Editing an antibody Fv against a bacterial isomerase

The target is 5-carboxymethyl-2-hydroxymuconate isomerase from Streptomycetaceae: MPHLTVEYSANTAGSFDPRSLAEDLHQAVVTIAGGRAGGCKTRFVRQDEVYIADGSPHYAMVHLEIALLSGRTAETKRALSAAAIDLLRRHVAPMPRFEVQCSVDIRDLDGDAYARHDEPRTEQ

The starting binder is an antibody Fv: VH: EVQLVQSGAEVKKPGASVKVSCKASGYTFTRYPHHWVRQAPGQGLEWIGYIFPKLRLKTYRRKFQGRVTMTADTSTSTVYMELSSLRSEDTAVYYCARPLGSTDLRDVLAYWGQGTLVTVSS VL: DVQVTQSPSSLSASVGDRVTITCRSSQSLNKYSDVNYLSWYLHKPGKAPQLLIYEASTRASGVPDRFSGSGSGTDFTLTISSLQPEDFATYYCQQSDEYPWTFGQGTKVEIK

Modelled complex:
């Protein structure tokens, strides 16, 4: 049930393959923080209008938020953010005309308030 | 057929290093993390750590931090575990292991090498 | 670190006996999902460990149905319904909820 949100500026569109990135991110989350990949959900949100620093058009961003049920140690979260930022750097193709600013944030979900319901697939 | 074939037994003196290899076959090597587990004589199983080259991930149990190094050679589908500053209590059978699944069930160690006896004696 | 403790440390049994081994965790093994991150292994001298049960109750491929696992949270049980000659071995539970992964101390099942 980890929730991943990759928010990116429109000028980075096409510089990475979302499916390939999500596959690696799910593997990293499960390997480092535990759980099952079937509970990982990654969404990609393109931002068509951004203002970064002084607003110069050569700035670009890719920001990843990973929300996990609370209870992991700070060491585990730091390991996950380090792995995730490395994956962002490796997946985003070089863009020499841009300064691409990548970041990762790990957030806790309140386990006492988190609710879920899965509707099972009943047909092929 | 999934197979993990380990290097042969080693005898070492205290203070030396040992490097154990584990050659994988029958699957896409880079899709899986590889774990190391040991068993000292008369003791239970002890997890040492893992390496996952595709994601550039390694994790070692804290007691081994600073003495263990895990590496992988993707061209030969081989993982290595090197343990330095050996002590008599490091005498054990060392196993490499691979999880059941590449996506889910990465925590379920289903495939194991035959084991490598490392003996540390003066 | 998450500790898992097995009981008993050893037992003697005859072929055909029902054997029960317990494993207790120092914290819940399903705190991140509905899945219990607890596995059971069989280990014989000179052989590699063999996976029997994962996710507390799921039998691994090729494992006879006389092996069953149960339990949730902190308390788990491995049951062998009718012990066979090949089942005399040491059994380990192992948690994979948090690193470092830890094994129980083992339960040696011996011929009576």
């Amino acid at each position: 049930m980890p929730h991943l949100t990759v928010e990116y500026s429109a000028n980075t569109a096409g510089s990475f393959d979302p499916r390939s990135l999500a596959e690696d991110l799910h593997q990293a989350v499960v390997t480092i923080a535990g759980g099952r990949a079937g509970g990982c959900k990654t969404r990609f949100v393109r931002q068509d209008e951004v203002y970064i620093a002084d607003g110069s058009p050569h700035y670009a961003m890719v920001h990843l938020e990973i929300a996990l049920l609370s209870g992991r140690t700070a060491e585990t979260k730091r390991a996950l953010s380090a792995a995730a930022i490395d994956l962002l750097r490796r997946h985003v193709a070089p863009m020499p005309r841009f300064e691409v600013q990548c970041s990762v944030d790990i957030r806790d979900l309140d386990g006492d308030a988190y609710a879920r319901h899965d509707e099972p697939r009943t047909e092929q | 057929e999934v197979q993990l074939v380990q290097s042969g037994a080693e005898v070492k003196k205290p203070g030396a290093s040992v490097k154990v290899s584990c050659k994988a076959s029958g699957y896409t090597f880079t899709r899986y993390p590889h774990h190391w587990v040991r068993q000292a004589p008369g003791q239970g199983l002890e997890w040492i750590g893992y390496i996952f080259p595709k994601l550039r991930l390694k994790t070692y149990r804290r007691k081994f931090q600073g003495r263990v190094t895990m590496t992988a050679d993707t061209s030969t589908s081989t993982v290595y575990m090197e343990l330095s500053s050996l002590r008599s209590e490091d005498t054990a059978v060392y196993y490499c292991a691979r999880p059941l699944g590449s996506t889910d069930l990465r925590d379920v160690l289903a495939y194991w090498g035959q084991g490598t006896l490392v003996t540390v004696s003066s | 670190d998450v500790q898992v403790t097995q009981s008993p440390s050893s037992l003697s049994a005859s072929v055909g006996d029902r054997v029960t081994i317990t494993c207790r965790s120092s914290q819940s093994l399903n705190k991140y999902s509905d899945v219990n991150y607890l596995s059971w292994y069989l280990h014989k001298p000179g052989k590699a460990p063999q996976l029997l049960i994962y996710e507390a109750s799921t039998r691994a491929s090729g494992v006879p149905d006389r092996f069953s696992g149960s339990g949730s949270g902190t308390d788990f049980t491995l049951t062998i319904s009718s012990l066979q000659p090949e089942d005399f071995a040491t059994y380990y539970c192992q948690q994979s909820d948090e690193y470092p992964w830890t094994f129980g101390q083992g339960t040696k099942v011996e011929i009576k």

Binder residues are marked HC (heavy chain) or LC (light chain), and numbering is sequential along each chain. The site covers the target's helix from Glu23 to Ile32, the following stretch through Gly38, a second helix bearing Asp86 and Arg90, and nearby loops. Every structure and binding outcome here comes from prediction, not measurement.

The first variant pairs HC L55Q with LC D34Q. HC Leu55 rests against target Asp24, Gln27, Ala28 and Leu87, while LC Asp34 grazes target Arg116. The variant's predicted affinity decreases sharply, and no reliable binding pose emerges. Polar glutamine may suit the niche between the helices poorly, though the two edits cannot be separated. The start remains the working design.

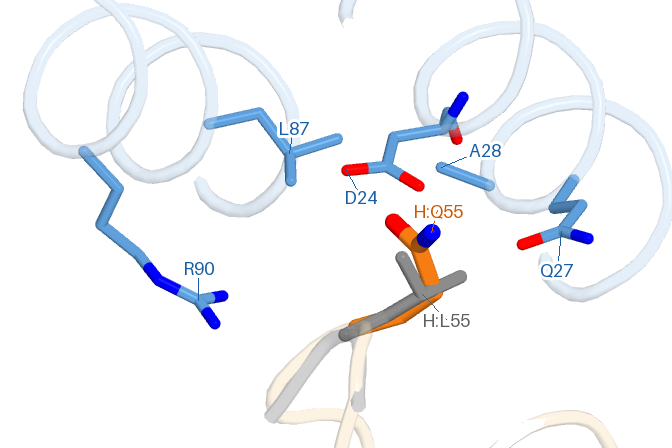
HC L55Q is overlaid on the starting pose, with the old side chain gray, the new one orange, and target Asp24, Gln27, Ala28, Leu87 and Arg90 blue. Each close-up shows one of several predicted models, with close polar atoms joined by dashes; some don't hold up in repeat predictions, and the text doesn't count them.

LC D34E lengthens the acidic side chain that grazes target Arg116. When you put it into the binder, predicted affinity holds. The glutamate finds no lasting partner, suggesting that this peripheral contact contributes little here. The edit is not kept.

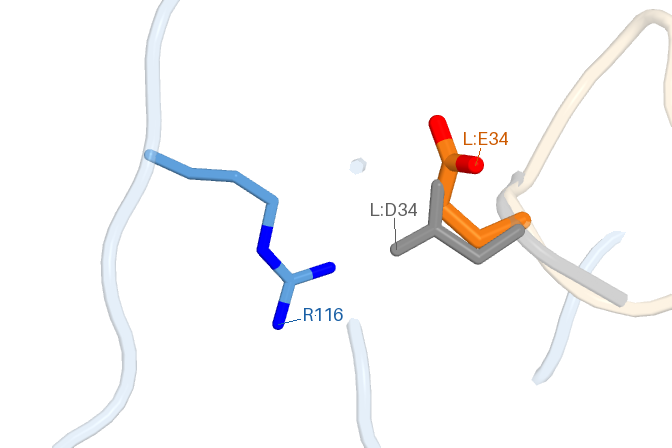
LC D34E is shown with target Arg116.

Next come HC K54E and LC Y37W. HC Lys54 forms a salt bridge with target Asp24 and a backbone hydrogen bond to Arg90, while LC Tyr37 lies against target Gly35 and Arg36. Predicted binding after these edits is greatly reduced, and both are dropped. The complex cannot be modelled with confidence. Repulsion between glutamate and target Asp24 is a plausible cause, although the bulkier tryptophan may contribute.

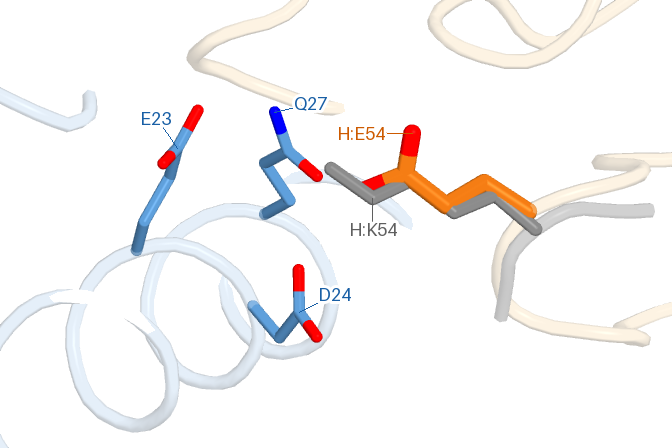
HC K54E is overlaid on the starting pose beside target Glu23, Asp24 and Gln27.

HC F52P replaces a ring that leans on target Gln27 and Thr31. Taken on its own, it appears to strongly disfavor predicted binding and is discarded. No dependable pose remains. Proline probably cannot cover the helix as phenylalanine does, and its constrained backbone may distort CDR-H2.

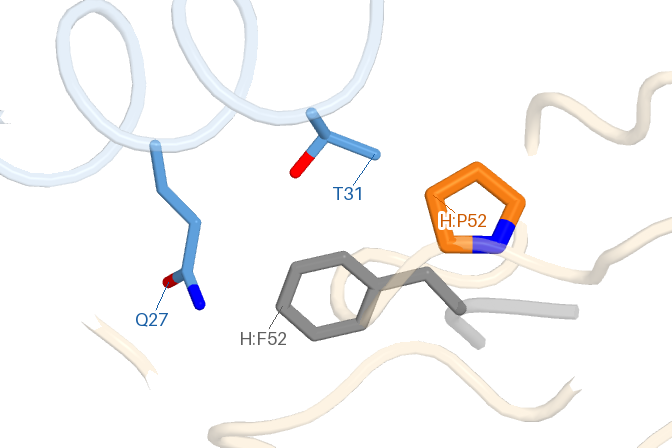
HC F52P is shown with target Gln27 and Thr31.

HC D104E and HC R106W alter CDR-H3. HC Asp104 touches target Arg36 and Ala37 and hydrogen-bonds to the backbone of Ala37 and Gly38. HC Arg106 lies along target Gln27 and Val30 and hydrogen-bonds to Thr31. This variant's predicted affinity increases, making it the working design. The glutamate keeps the packing against Ala37 and the bond to Gly38. The tryptophan covers target Val30, Thr31 and Gly34 and bonds to the Gly35 backbone. A broad ring may suit this uncharged patch, but the credit belongs to the pair.

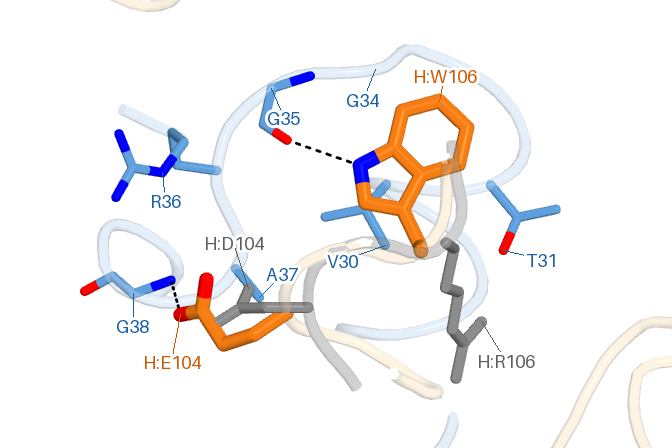
HC R106W and D104E are shown with target Val30, Thr31 and Gly34 through Gly38.

LC E55D shortens a side chain that now only brushes target Arg36. With it in the binder, computed affinity stays level. The aspartate forms a salt bridge with Arg36, but LC Tyr37 loses its hydrogen bond to target Gly35, so gain and loss may cancel. The working design stands.

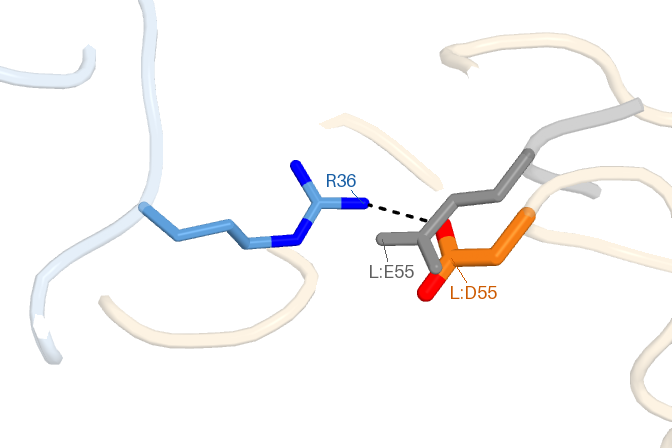
LC E55D is shown with target Arg36.

HC L55H and HC R56K change neighbors in CDR-H2. The leucine spans both target helices, while the arginine pairs with target Asp86 and rests against the like-charged Arg90. Modelled binding after the edits is much weaker, and neither is kept. With no trustworthy pose, the cause is uncertain, though a polar replacement for HC Leu55 is again a suspect.

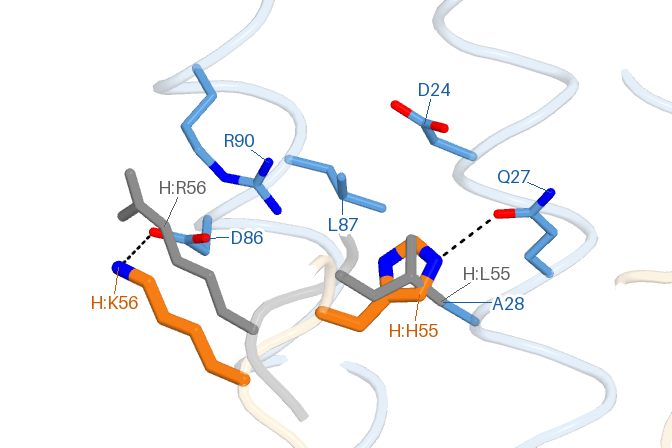
HC L55H and R56K are shown with target Asp24, Gln27, Ala28, Asp86, Leu87 and Arg90.

LC Y37N replaces the tyrosine that touches target Gly35 and bonds to its backbone. By itself, the edit appears to favor predicted binding, and it joins the working design. The asparagine hydrogen-bonds to target Arg36, and LC Ser33 settles against target Gly35. The smaller side chain may let CDR-L1 fit more closely in this setting.

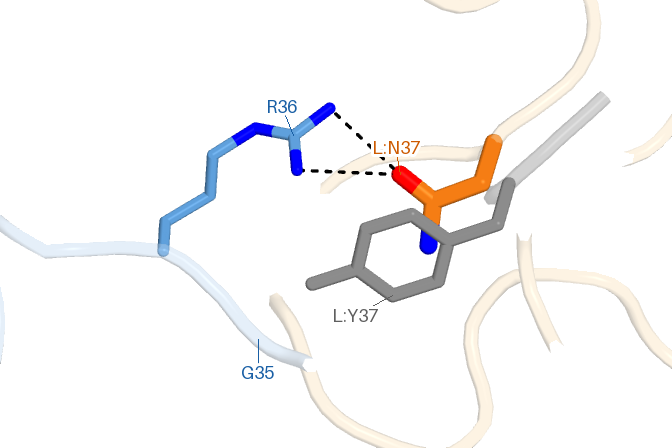
LC Y37N is shown with target Gly35 and Arg36.

The next variant combines HC T103L with LC N37Y. HC Thr103 touches target His26, Gln27 and Ala37, with a hydrogen bond to Gln27, and LC Asn37 bonds to target Arg36. Predicted affinity is maintained, and the working design stays. The leucine extends to target Val30 and the tyrosine leans on Arg36, while HC Arg31 loses its salt bridge to target Glu23. Added packing may offset the loss of asparagine.

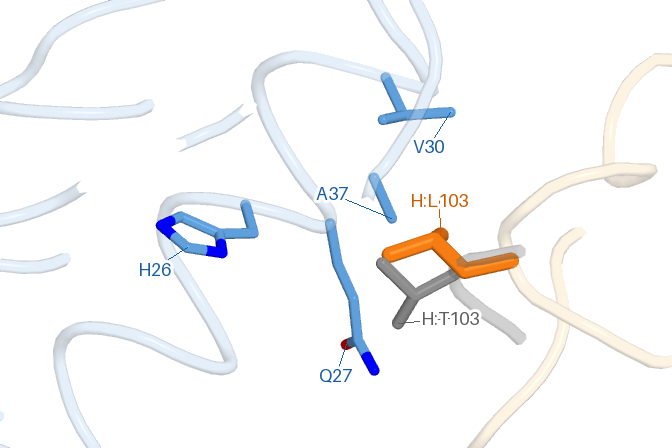
HC T103L is shown with target His26, Gln27, Val30 and Ala37.

HC T103L now comes with HC D107H, replacing the same threonine and an aspartate that forms a salt bridge with target Arg36. When you put both into the binder, predicted affinity rises, and both are carried forward. The leucine covers target His26, Gln27, Val30 and Ala37, while the histidine has no stable partner. HC Arg56 also loses its bridge to target Asp86. Nonpolar packing may outweigh the lost charge pairs, but neither edit is tested alone.

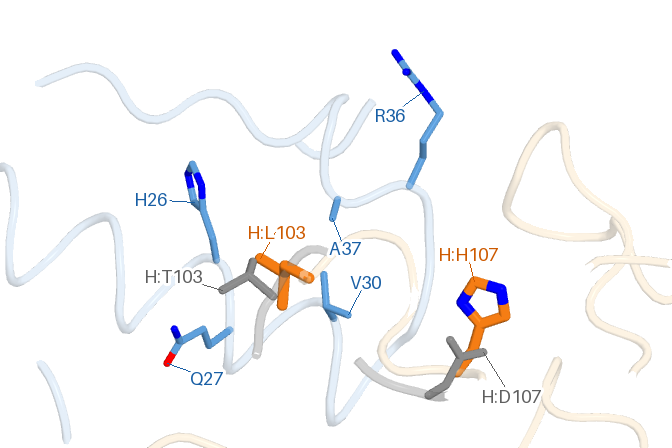
HC T103L and D107H are shown with target His26, Gln27, Val30, Arg36 and Ala37.

LC D34K and LC Y99R each add positive charge. LC Asp34 now forms a salt bridge with target Arg116, and LC Tyr99 bonds to the backbone of target Thr31. Expected binding after the pair is reduced, so it is set aside. The new arginine preserves the backbone bond, but the lysine makes no lasting contact. Reversing the charge beside Arg116 is a likely cost, and losing the aromatic ring could be another.

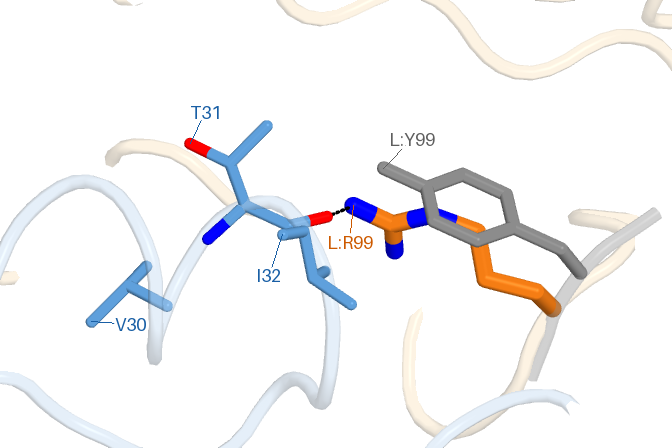
LC Y99R is shown with target Val30, Thr31 and Ile32.

HC T30A and LC N37Y change residues that have no persistent target contact in the working design. Taken together, they appear binding-neutral in the prediction and are not adopted. The alanine stays unengaged, while the tyrosine bonds to the target's Gly35 backbone and LC Ser33 loses its contact there. Asparagine's earlier advantage may therefore depend on its surroundings.

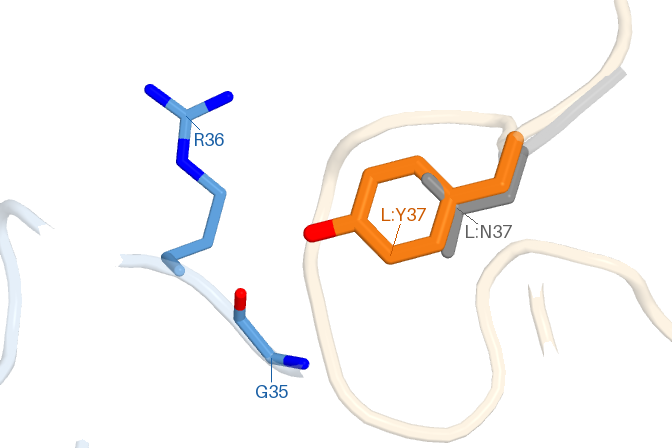
LC N37Y is shown with target Gly35 and Arg36.

HC H107Y and LC D97E also replace residues without a steady hold on the target. The variant's computed affinity is about the same, leaving the working design in place. The tyrosine only skims target Arg36 and the glutamate finds no partner, which probably explains the tolerance.

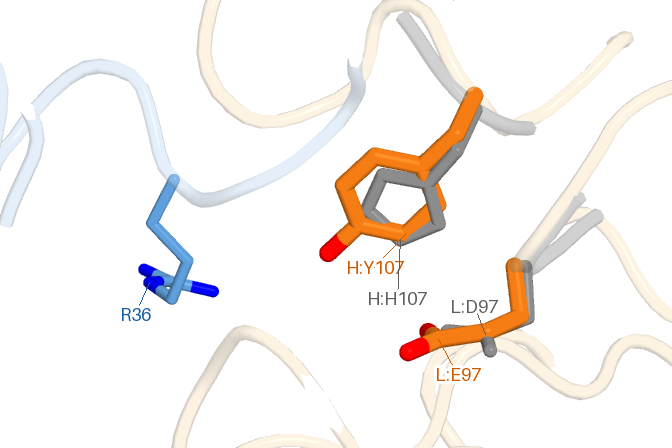
HC H107Y and LC D97E are shown with target Arg36.

HC F52L and HC L55Y replace the phenylalanine on target Gln27 and Thr31 and the leucine on target Asp24, Gln27 and Ala28. When you introduce both, predicted affinity falls steeply, and neither is retained. HC Leu52 touches only Thr31. HC Tyr55 hydrogen-bonds to Asp24 and Gln27 and reaches target Leu87, but HC Lys54 loses a bond to Gln27 and HC Arg56 no longer rests on target Arg90. Redistributing bulk may disturb the loop's fit more than the new bonds can repay.

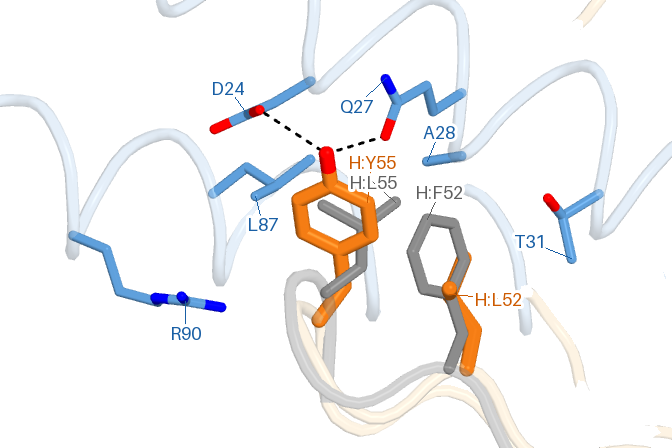
HC L55Y and F52L are shown with target Asp24, Gln27, Ala28, Thr31, Leu87 and Arg90.

HC E104D and HC W106R restore two starting residues. The glutamate touches target Ala37 and bonds to the Gly38 backbone, and the tryptophan now rests on target Gln27. Predicted binding after the reversal is greatly reduced, so the working design stands. The aspartate bonds to the Ala37 backbone, while the arginine touches target Val30 and bonds to Gln27 and Thr31. HC Lys54 again loses its bond to Gln27, but the contacts do not readily explain so large a drop.

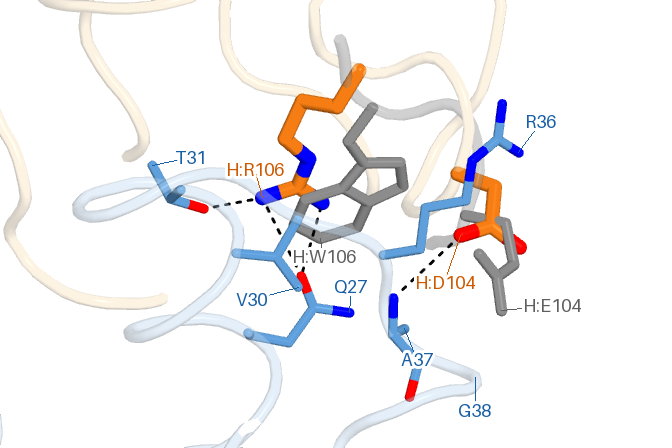
HC W106R and E104D are shown with target Gln27, Val30, Thr31 and Arg36 through Gly38.

The best design carries HC T103L, D104E, R106W and D107H with LC Y37N, and is predicted to bind far better than the start: VH: EVQLVQSGAEVKKPGASVKVSCKASGYTFTRYPHHWVRQAPGQGLEWIGYIFPKLRLKTYRRKFQGRVTMTADTSTSTVYMELSSLRSEDTAVYYCARPLGSLELWHVLAYWGQGTLVTVSS VL: DVQVTQSPSSLSASVGDRVTITCRSSQSLNKYSDVNNLSWYLHKPGKAPQLLIYEASTRASGVPDRFSGSGSGTDFTLTISSLQPEDFATYYCQQSDEYPWTFGQGTKVEIK

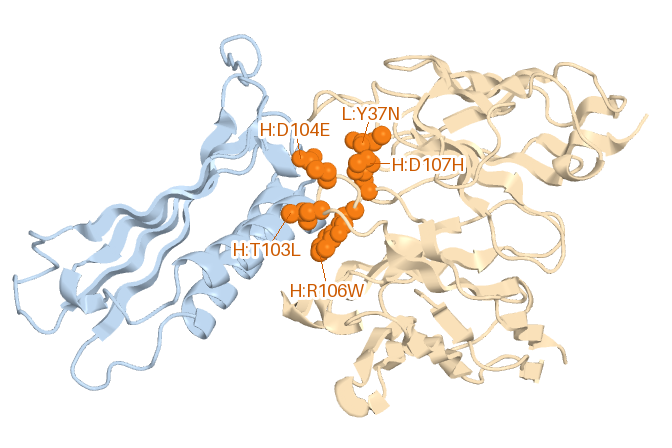
The final complex shows the target in pale blue and the binder in pale orange, with side chains that differ from the start as orange spheres.

Against this target, the predictions favor close, largely nonpolar packing on the helix around Gln27 and Thr31. CDR-H2 supplies it through aromatic HC Phe52 and aliphatic HC Leu55, with positive HC Lys54 facing target Asp24. In CDR-H3, they favor hydrophobic HC Leu103, introduced alongside His107, and the pairing of HC Glu104 with Trp106. At the rim, they favor acidic LC Asp34 near target Arg116 together with LC Tyr99, and in at least one setting a small polar residue at LC position 37.

The predictions argue against proline at HC position 52, and against the paired edits that make HC position 55 polar, reverse the charge at HC position 54 or LC position 34, or return HC positions 104 and 106 to aspartate and arginine. An added hydrogen bond or salt bridge is not by itself a sign of stronger predicted binding.